# Mutating a minibinder against a STY0301 family protein

The site on this STY0301 family protein from Rhodocyclales is mostly loop, mixing acidic side chains, nonpolar ones and exposed backbone. A binder has to cover the nonpolar groups while compensating the polar ones for the water they lose.

Target sequence: MMMHQGMILLLATMALPGAGAVAGELRIDCPESIAAVESLDGAGEAWRVETDLGKRGKLLDSISVFSGPPVEMASLVPDRSSERKQRRISAWEFSTQSSEAYWVACTYTNSTLLLTRQLPSGVRRCELSERLRPNGVKLGIEDMKCEFD

Starting 82-residue minibinder: MIKEIIEKIRKFKKSIKIINRLQPGQRGQVFLYLPEEGIYVEAILKREEDGKVVLVSALKGKNPKEPYKSLPVTEEDKEDIR

All structures and outcomes here come from computation, not measurement. Each mutant is built on the best design so far, the incumbent, and compared with it. Mutations are always in the binder.

## Arg21→Gln and Leu22→Tyr

Arg21, in the binder's second helix, forms a salt bridge with target Glu72, hydrogen-bonds to the Ser67 backbone and rests against Glu100. Leu22, in the following loop, grazes target Leu76.

The pair is a large predicted loss for binding, and no reliable pose emerges. Neutral glutamine cannot keep the salt bridge, though the bulkier tyrosine may also contribute.

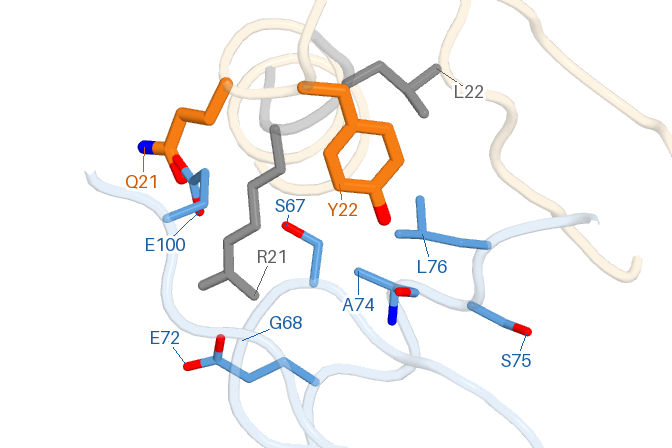
Arg21→Gln and Leu22→Tyr laid onto the earlier pose near target Glu72, Leu76 and Glu100, with old side chains gray, new ones orange and target residues blue. Dashes in these pictures mark polar contacts in a single prediction; the text goes by what most predictions agree on, which may be fewer bonds.

## Ile18→Val and Gly25→Asp

Helical Ile18 packs against target Ala74, while Gly25, in the first strand, just reaches target Asp79.

On this prediction, the mutations would make binding much weaker. The complex is too uncertain to assign contacts. Valine offers less packing surface, and the new aspartate may repel Asp79.

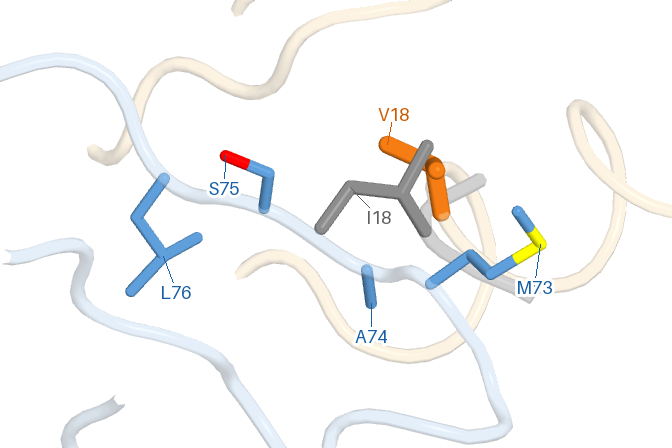
Ile18→Val beside target Met73 and Ala74.

## Arg21→Glu and Ile44→Tyr

Arg21 pairs with target Glu72, and Ile44, in the second strand, leans on target Val77.

For this mutant, the computed affinity declines steeply, with no dependable pose. A carboxylate facing target Glu72 and Glu100 should be repelled, and tyrosine may crowd Val77.

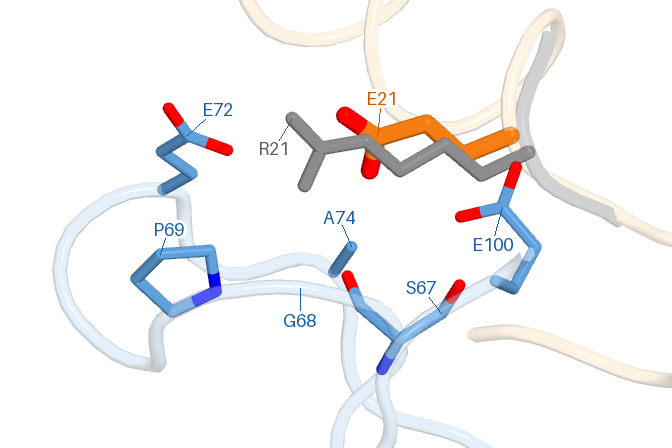
Arg21→Glu laid onto the earlier pose, near target Glu72 and Glu100.

## Arg27→Phe and Gln29→His

These first-strand residues hydrogen-bond backbone to backbone with target Val77 and Ser75, respectively. Arg27 also packs against Val77 and hydrogen-bonds to the Pro78 backbone.

As far as predicted binding goes, the pair is highly detrimental, and the binder's placement becomes uncertain. Both new residues could still pair through the backbone, so ring bulk or the lost bond to Pro78 may be responsible.

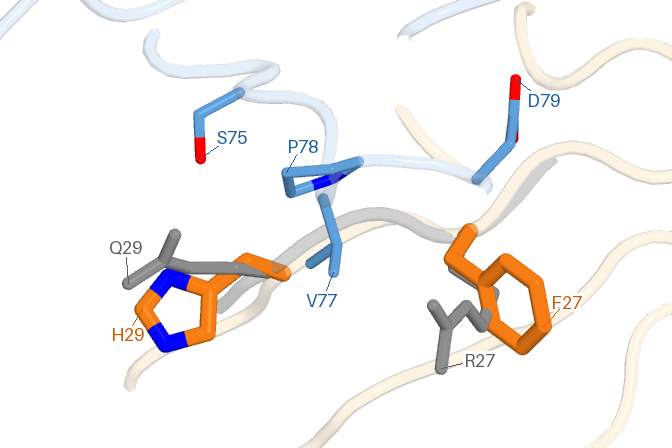
Arg27→Phe and Gln29→His along target Ser75, Val77 and Pro78.

## Lys14→Pro and Val56→Ala

Neither Lys14, early in the second helix, nor Val56, in the third strand, has a persistent target contact.

The binder carrying both mutations outperforms the incumbent in modelled binding and replaces it. Pro14 packs against target Met73, while Ala56 stays off the interface. Binder Arg21 adds a salt bridge to target Glu100, and binder Gln26 loses its packing on target Leu76. Proline is often tolerated near the start of a helix and its nonpolar ring suits methionine, but neither mutation can be credited alone.

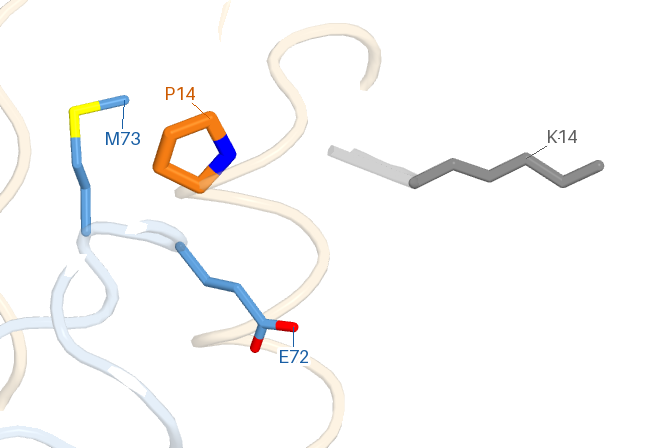
Lys14→Pro near target Glu72 and Met73, with the old binder laid onto the new pose.

## Arg27→Gln and Gly28→Glu

Arg27 holds target Val77 and Pro78, and its strand neighbor Gly28 brushes target Ser75, Leu76 and Val77.

The mutant's predicted affinity, set against the incumbent, comes out far behind. No credible pose remains. Glutamine may fall short of Pro78, and glutamate may not fit where glycine lets the backbones approach.

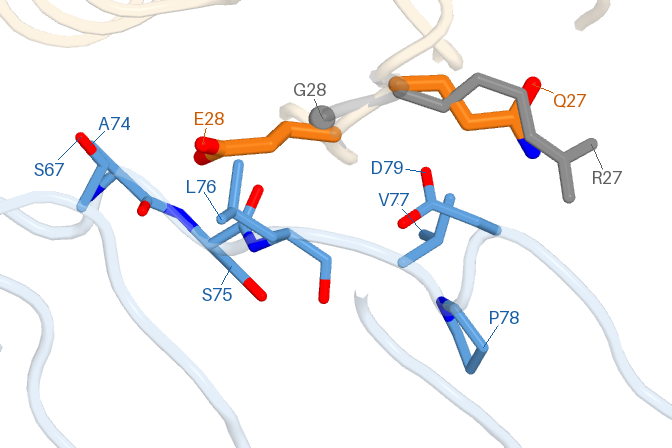
Arg27→Gln and Gly28→Glu laid onto the earlier pose, along target Ser75, Leu76, Val77 and Pro78.

## Tyr33→Asp and Ile81→Leu

Tyr33, in the first strand, and Ile81, in the C-terminal loop, make no lasting contact with the target.

Together the mutations are a predicted gain for binding, and this mutant becomes the incumbent. Neither new residue engages the target, so the contacts leave the gain unexplained.

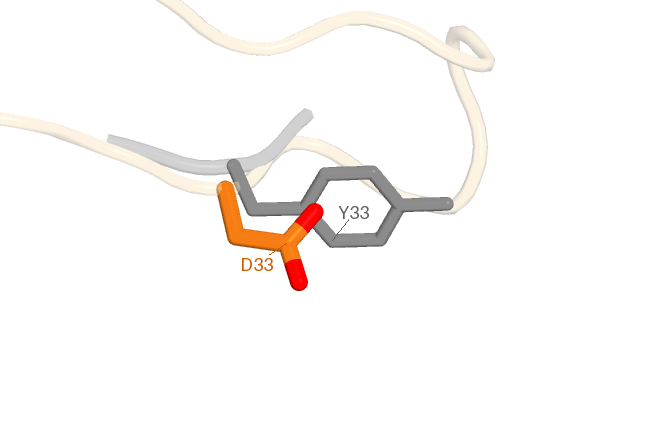
Tyr33→Asp, with no target residue close enough to draw.

## Arg21→Gly

Arg21 now bridges both target Glu72 and Glu100, and still bonds to the Ser67 backbone.

On this prediction, Arg21→Gly would make binding far weaker. Gly21 only skims Glu100. Binder Lys17 takes over both salt bridges and packs against target Ala74, while binder Gln29 loses a contact with target Val77. This single mutation shows that Arg21 matters in the model. A substitute charge seems insufficient, perhaps because arginine also supplies packing and glycine loosens the helix.

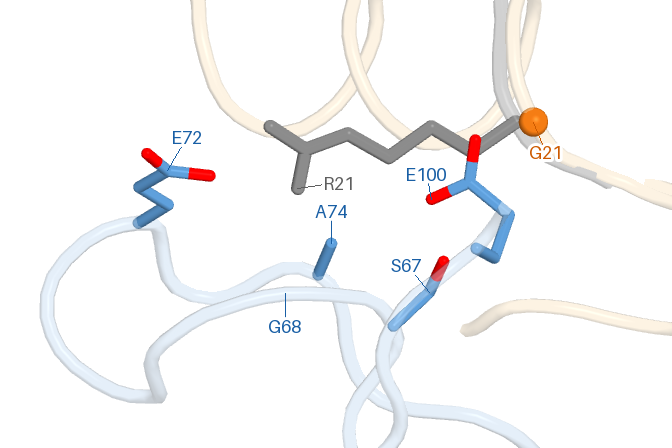
Arg21→Gly facing target Ser67, Glu72 and Glu100.

## Arg21→Gln and Gln29→Met

Arg21 engages the two target glutamates. Gln29 pairs with the target's Ser75 backbone and packs against Val77.

For this mutant, the expected affinity drops sharply, and no trustworthy pose is found. Losing both salt bridges is a plausible cause, though this comparison cannot separate out the methionine.

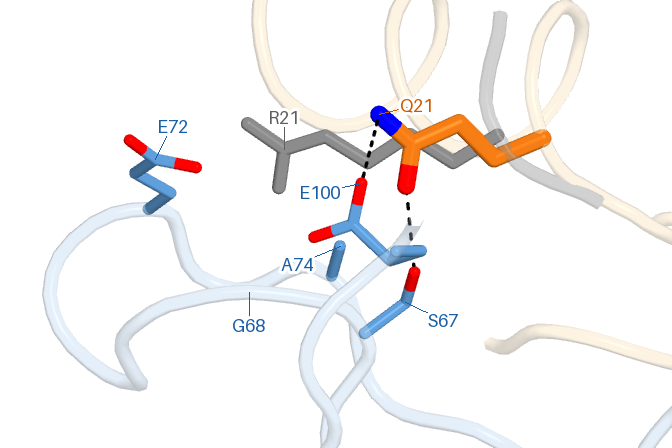
Arg21→Gln near target Ser67, Glu72 and Glu100.

## Ile18→Val and Arg27→Tyr

Ile18 covers target Ala74, and Arg27 binds along target Val77 and Pro78.

As far as modelled binding goes, the combination is severely detrimental, leaving the pose unresolved. Like phenylalanine and glutamine, tyrosine may fail to reproduce arginine's reach to Pro78, but each has come with a second mutation.

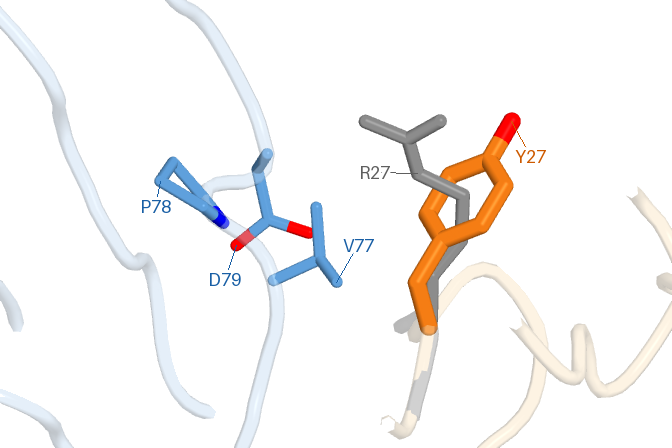
Arg27→Tyr beside target Val77, Pro78 and Asp79.

## Arg21→Asn and Gln29→Tyr

Arg21 contacts target Ser67, Glu72 and Glu100, while Gln29 lies along target Ser75 and Val77.

The binder carrying this pair greatly underperforms the incumbent in predicted binding and has no well-defined pose. Short, neutral asparagine probably cannot serve the glutamates, and the tyrosine's share is unknown.

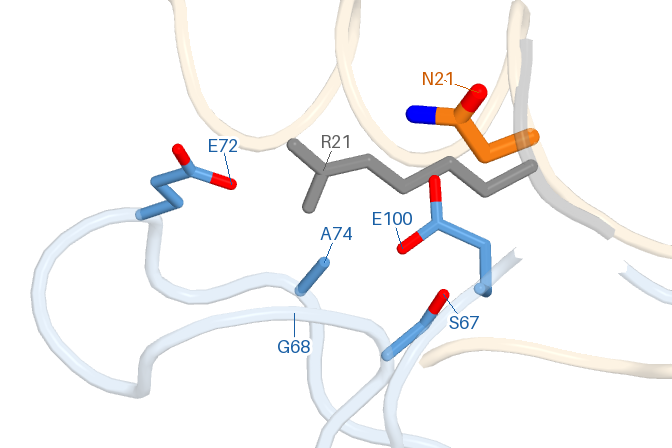
Arg21→Asn near target Ser67, Glu72 and Glu100.

## Lys17→Ala

Lys17, one helical turn from Arg21, makes only glancing contact with target Glu72 and Ala74.

The mutant's computed affinity comes out ahead of the incumbent's, so Ala17 is carried forward. It touches the same residues just as lightly. Binder Arg21 trades its hydrogen bond to target Ser67 for packing on Gly68, and binder Gln26 regains packing on target Leu76 and a hydrogen bond to Tyr102. Alanine may steady the helix and let its neighbors settle closer.

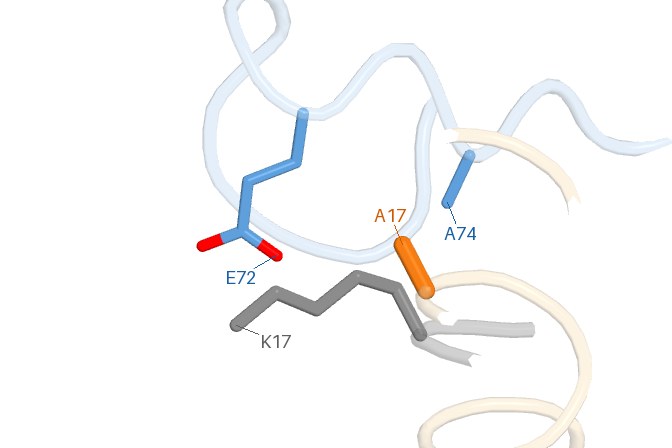
Lys17→Ala beside target Glu72 and Ala74.

## Pro14→Tyr and Ala17→Gly

Pro14 rests on target Met73, and Ala17 grazes target Glu72 and Ala74.

The pair is a large loss for predicted binding. Tyr14 packs against both Glu72 and Met73, while Gly17 keeps only a faint contact with Ala74. The added contact evidently does not compensate: glycine may weaken the helix, or tyrosine may hinder the solvation of Glu72.

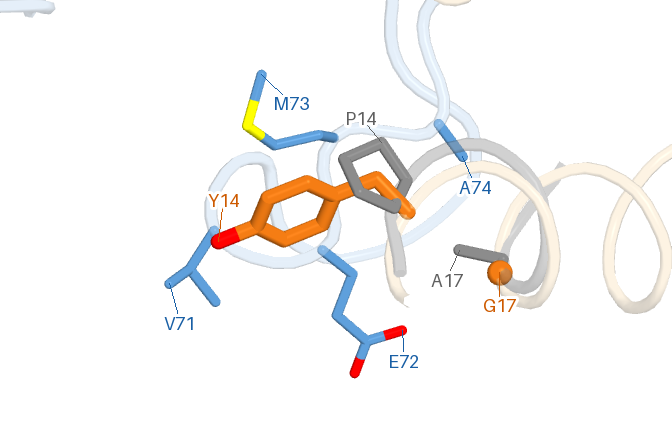
Pro14→Tyr and Ala17→Gly near target Glu72, Met73 and Ala74.

## Gln29→Leu

Gln29 bonds to target Ser75 through its backbone and packs against Val77.

On this prediction, Gln29→Leu would leave binding about the same, and the incumbent stays. Leu29 keeps the backbone bond but loses the Val77 packing, while binder Gln23 gains contact with target Glu100. The backbone bond, which needs no particular side chain, may be this position's main contribution.

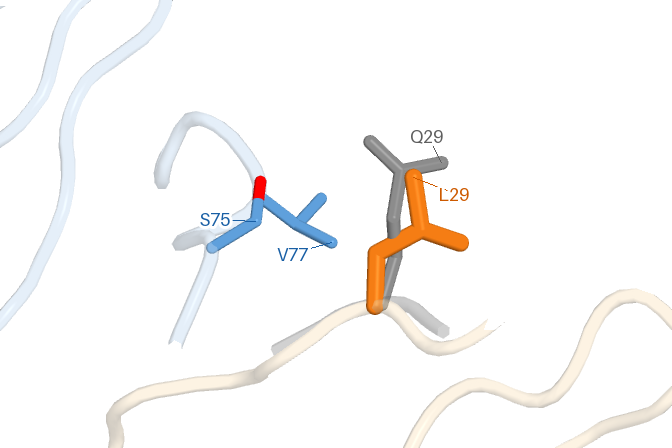
Gln29→Leu beside target Ser75 and Val77.

## Phe12→Lys and Ile18→Val

Phe12, in the loop before the second helix, has no regular target contact. Ile18 sits against target Ala74.

For this mutant, the predicted affinity declines. Val18 still packs against Ala74, and Lys12 stays clear of the target. Binder Ala17 and Gln23 gain contacts with target Glu72 and Glu100, respectively. Valine is thus compatible with a bound pose, but it may pack less fully, or losing Phe12 may unsettle the binder's fold.

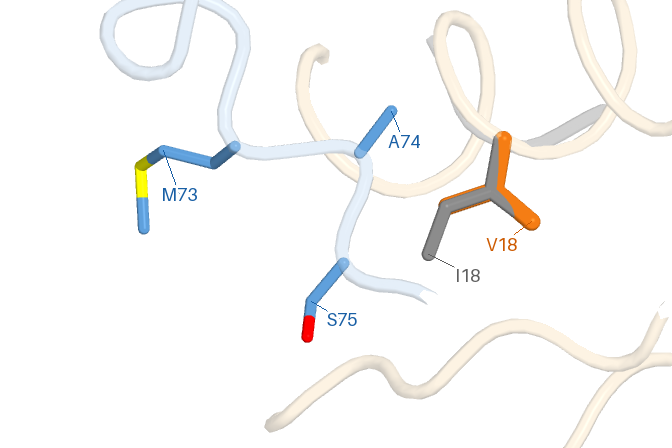
Ile18→Val beside target Met73, Ala74 and Ser75.

## Gln29→Met

Gln29, still in place, contacts target Ser75 and Val77.

As far as computed binding goes, Gln29→Met is essentially neutral and is not kept. Met29 preserves both the backbone bond and the packing, as suits a similarly long, flexible side chain. This points to Arg21→Gln as the cause of the earlier loss when the two were combined, although the incumbent has since changed.

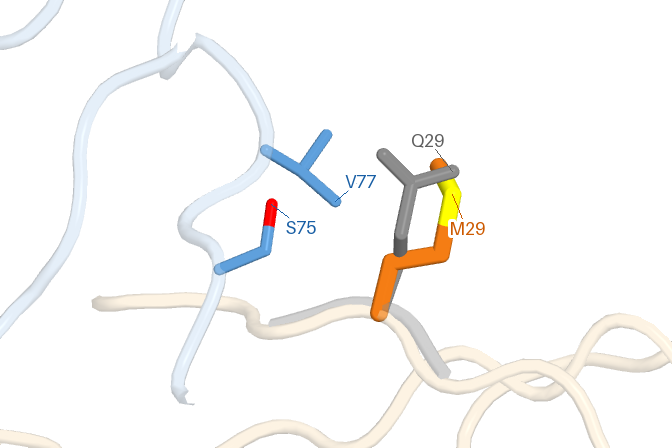
Gln29→Met beside target Ser75 and Val77.

## What this target wants from a binder

The best design carries Lys14→Pro, Lys17→Ala, Tyr33→Asp, Val56→Ala and Ile81→Leu. It is predicted to bind far better than the starting design, with a confidently modelled interface.

Final sequence: MIKEIIEKIRKFKPSIAIINRLQPGQRGQVFLDLPEEGIYVEAILKREEDGKVVLASALKGKNPKEPYKSLPVTEEDKEDLR

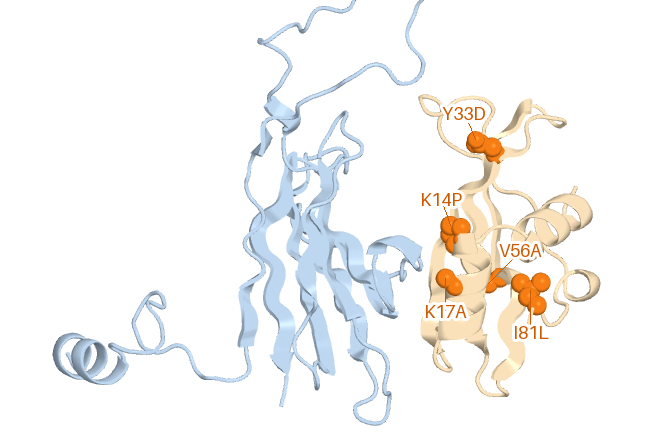
The final complex, with the target pale blue, the binder pale orange and side chains that differ from the start as orange spheres.

The predictions favor a long, positive side chain at binder position 21, where arginine bridges target Glu72 and Glu100 and packs against Ser67 and Gly68. On the same helix they favor alanine over lysine at 17. They also support compact nonpolar contacts, Pro14 on target Met73 and Ile18 on target Ala74, though neither position was changed alone.

The other main contact is backbone pairing of binder positions 27 and 29 with target Val77 and Ser75. Arginine is the best-supported choice at 27, where it also bonds to target Pro78, while 29 accepts glutamine, leucine or methionine. Binder Gln23 on target Ser98 and Gln26 on target Leu76 and Tyr102 complete the interface but were never varied.

The predictions argue most clearly against removing Arg21. On evidence from paired mutations only, they also disfavor rings at 27 or 29, acids in place of Gly25 or Gly28, valine at 18, and tyrosine at 14 with glycine at 17.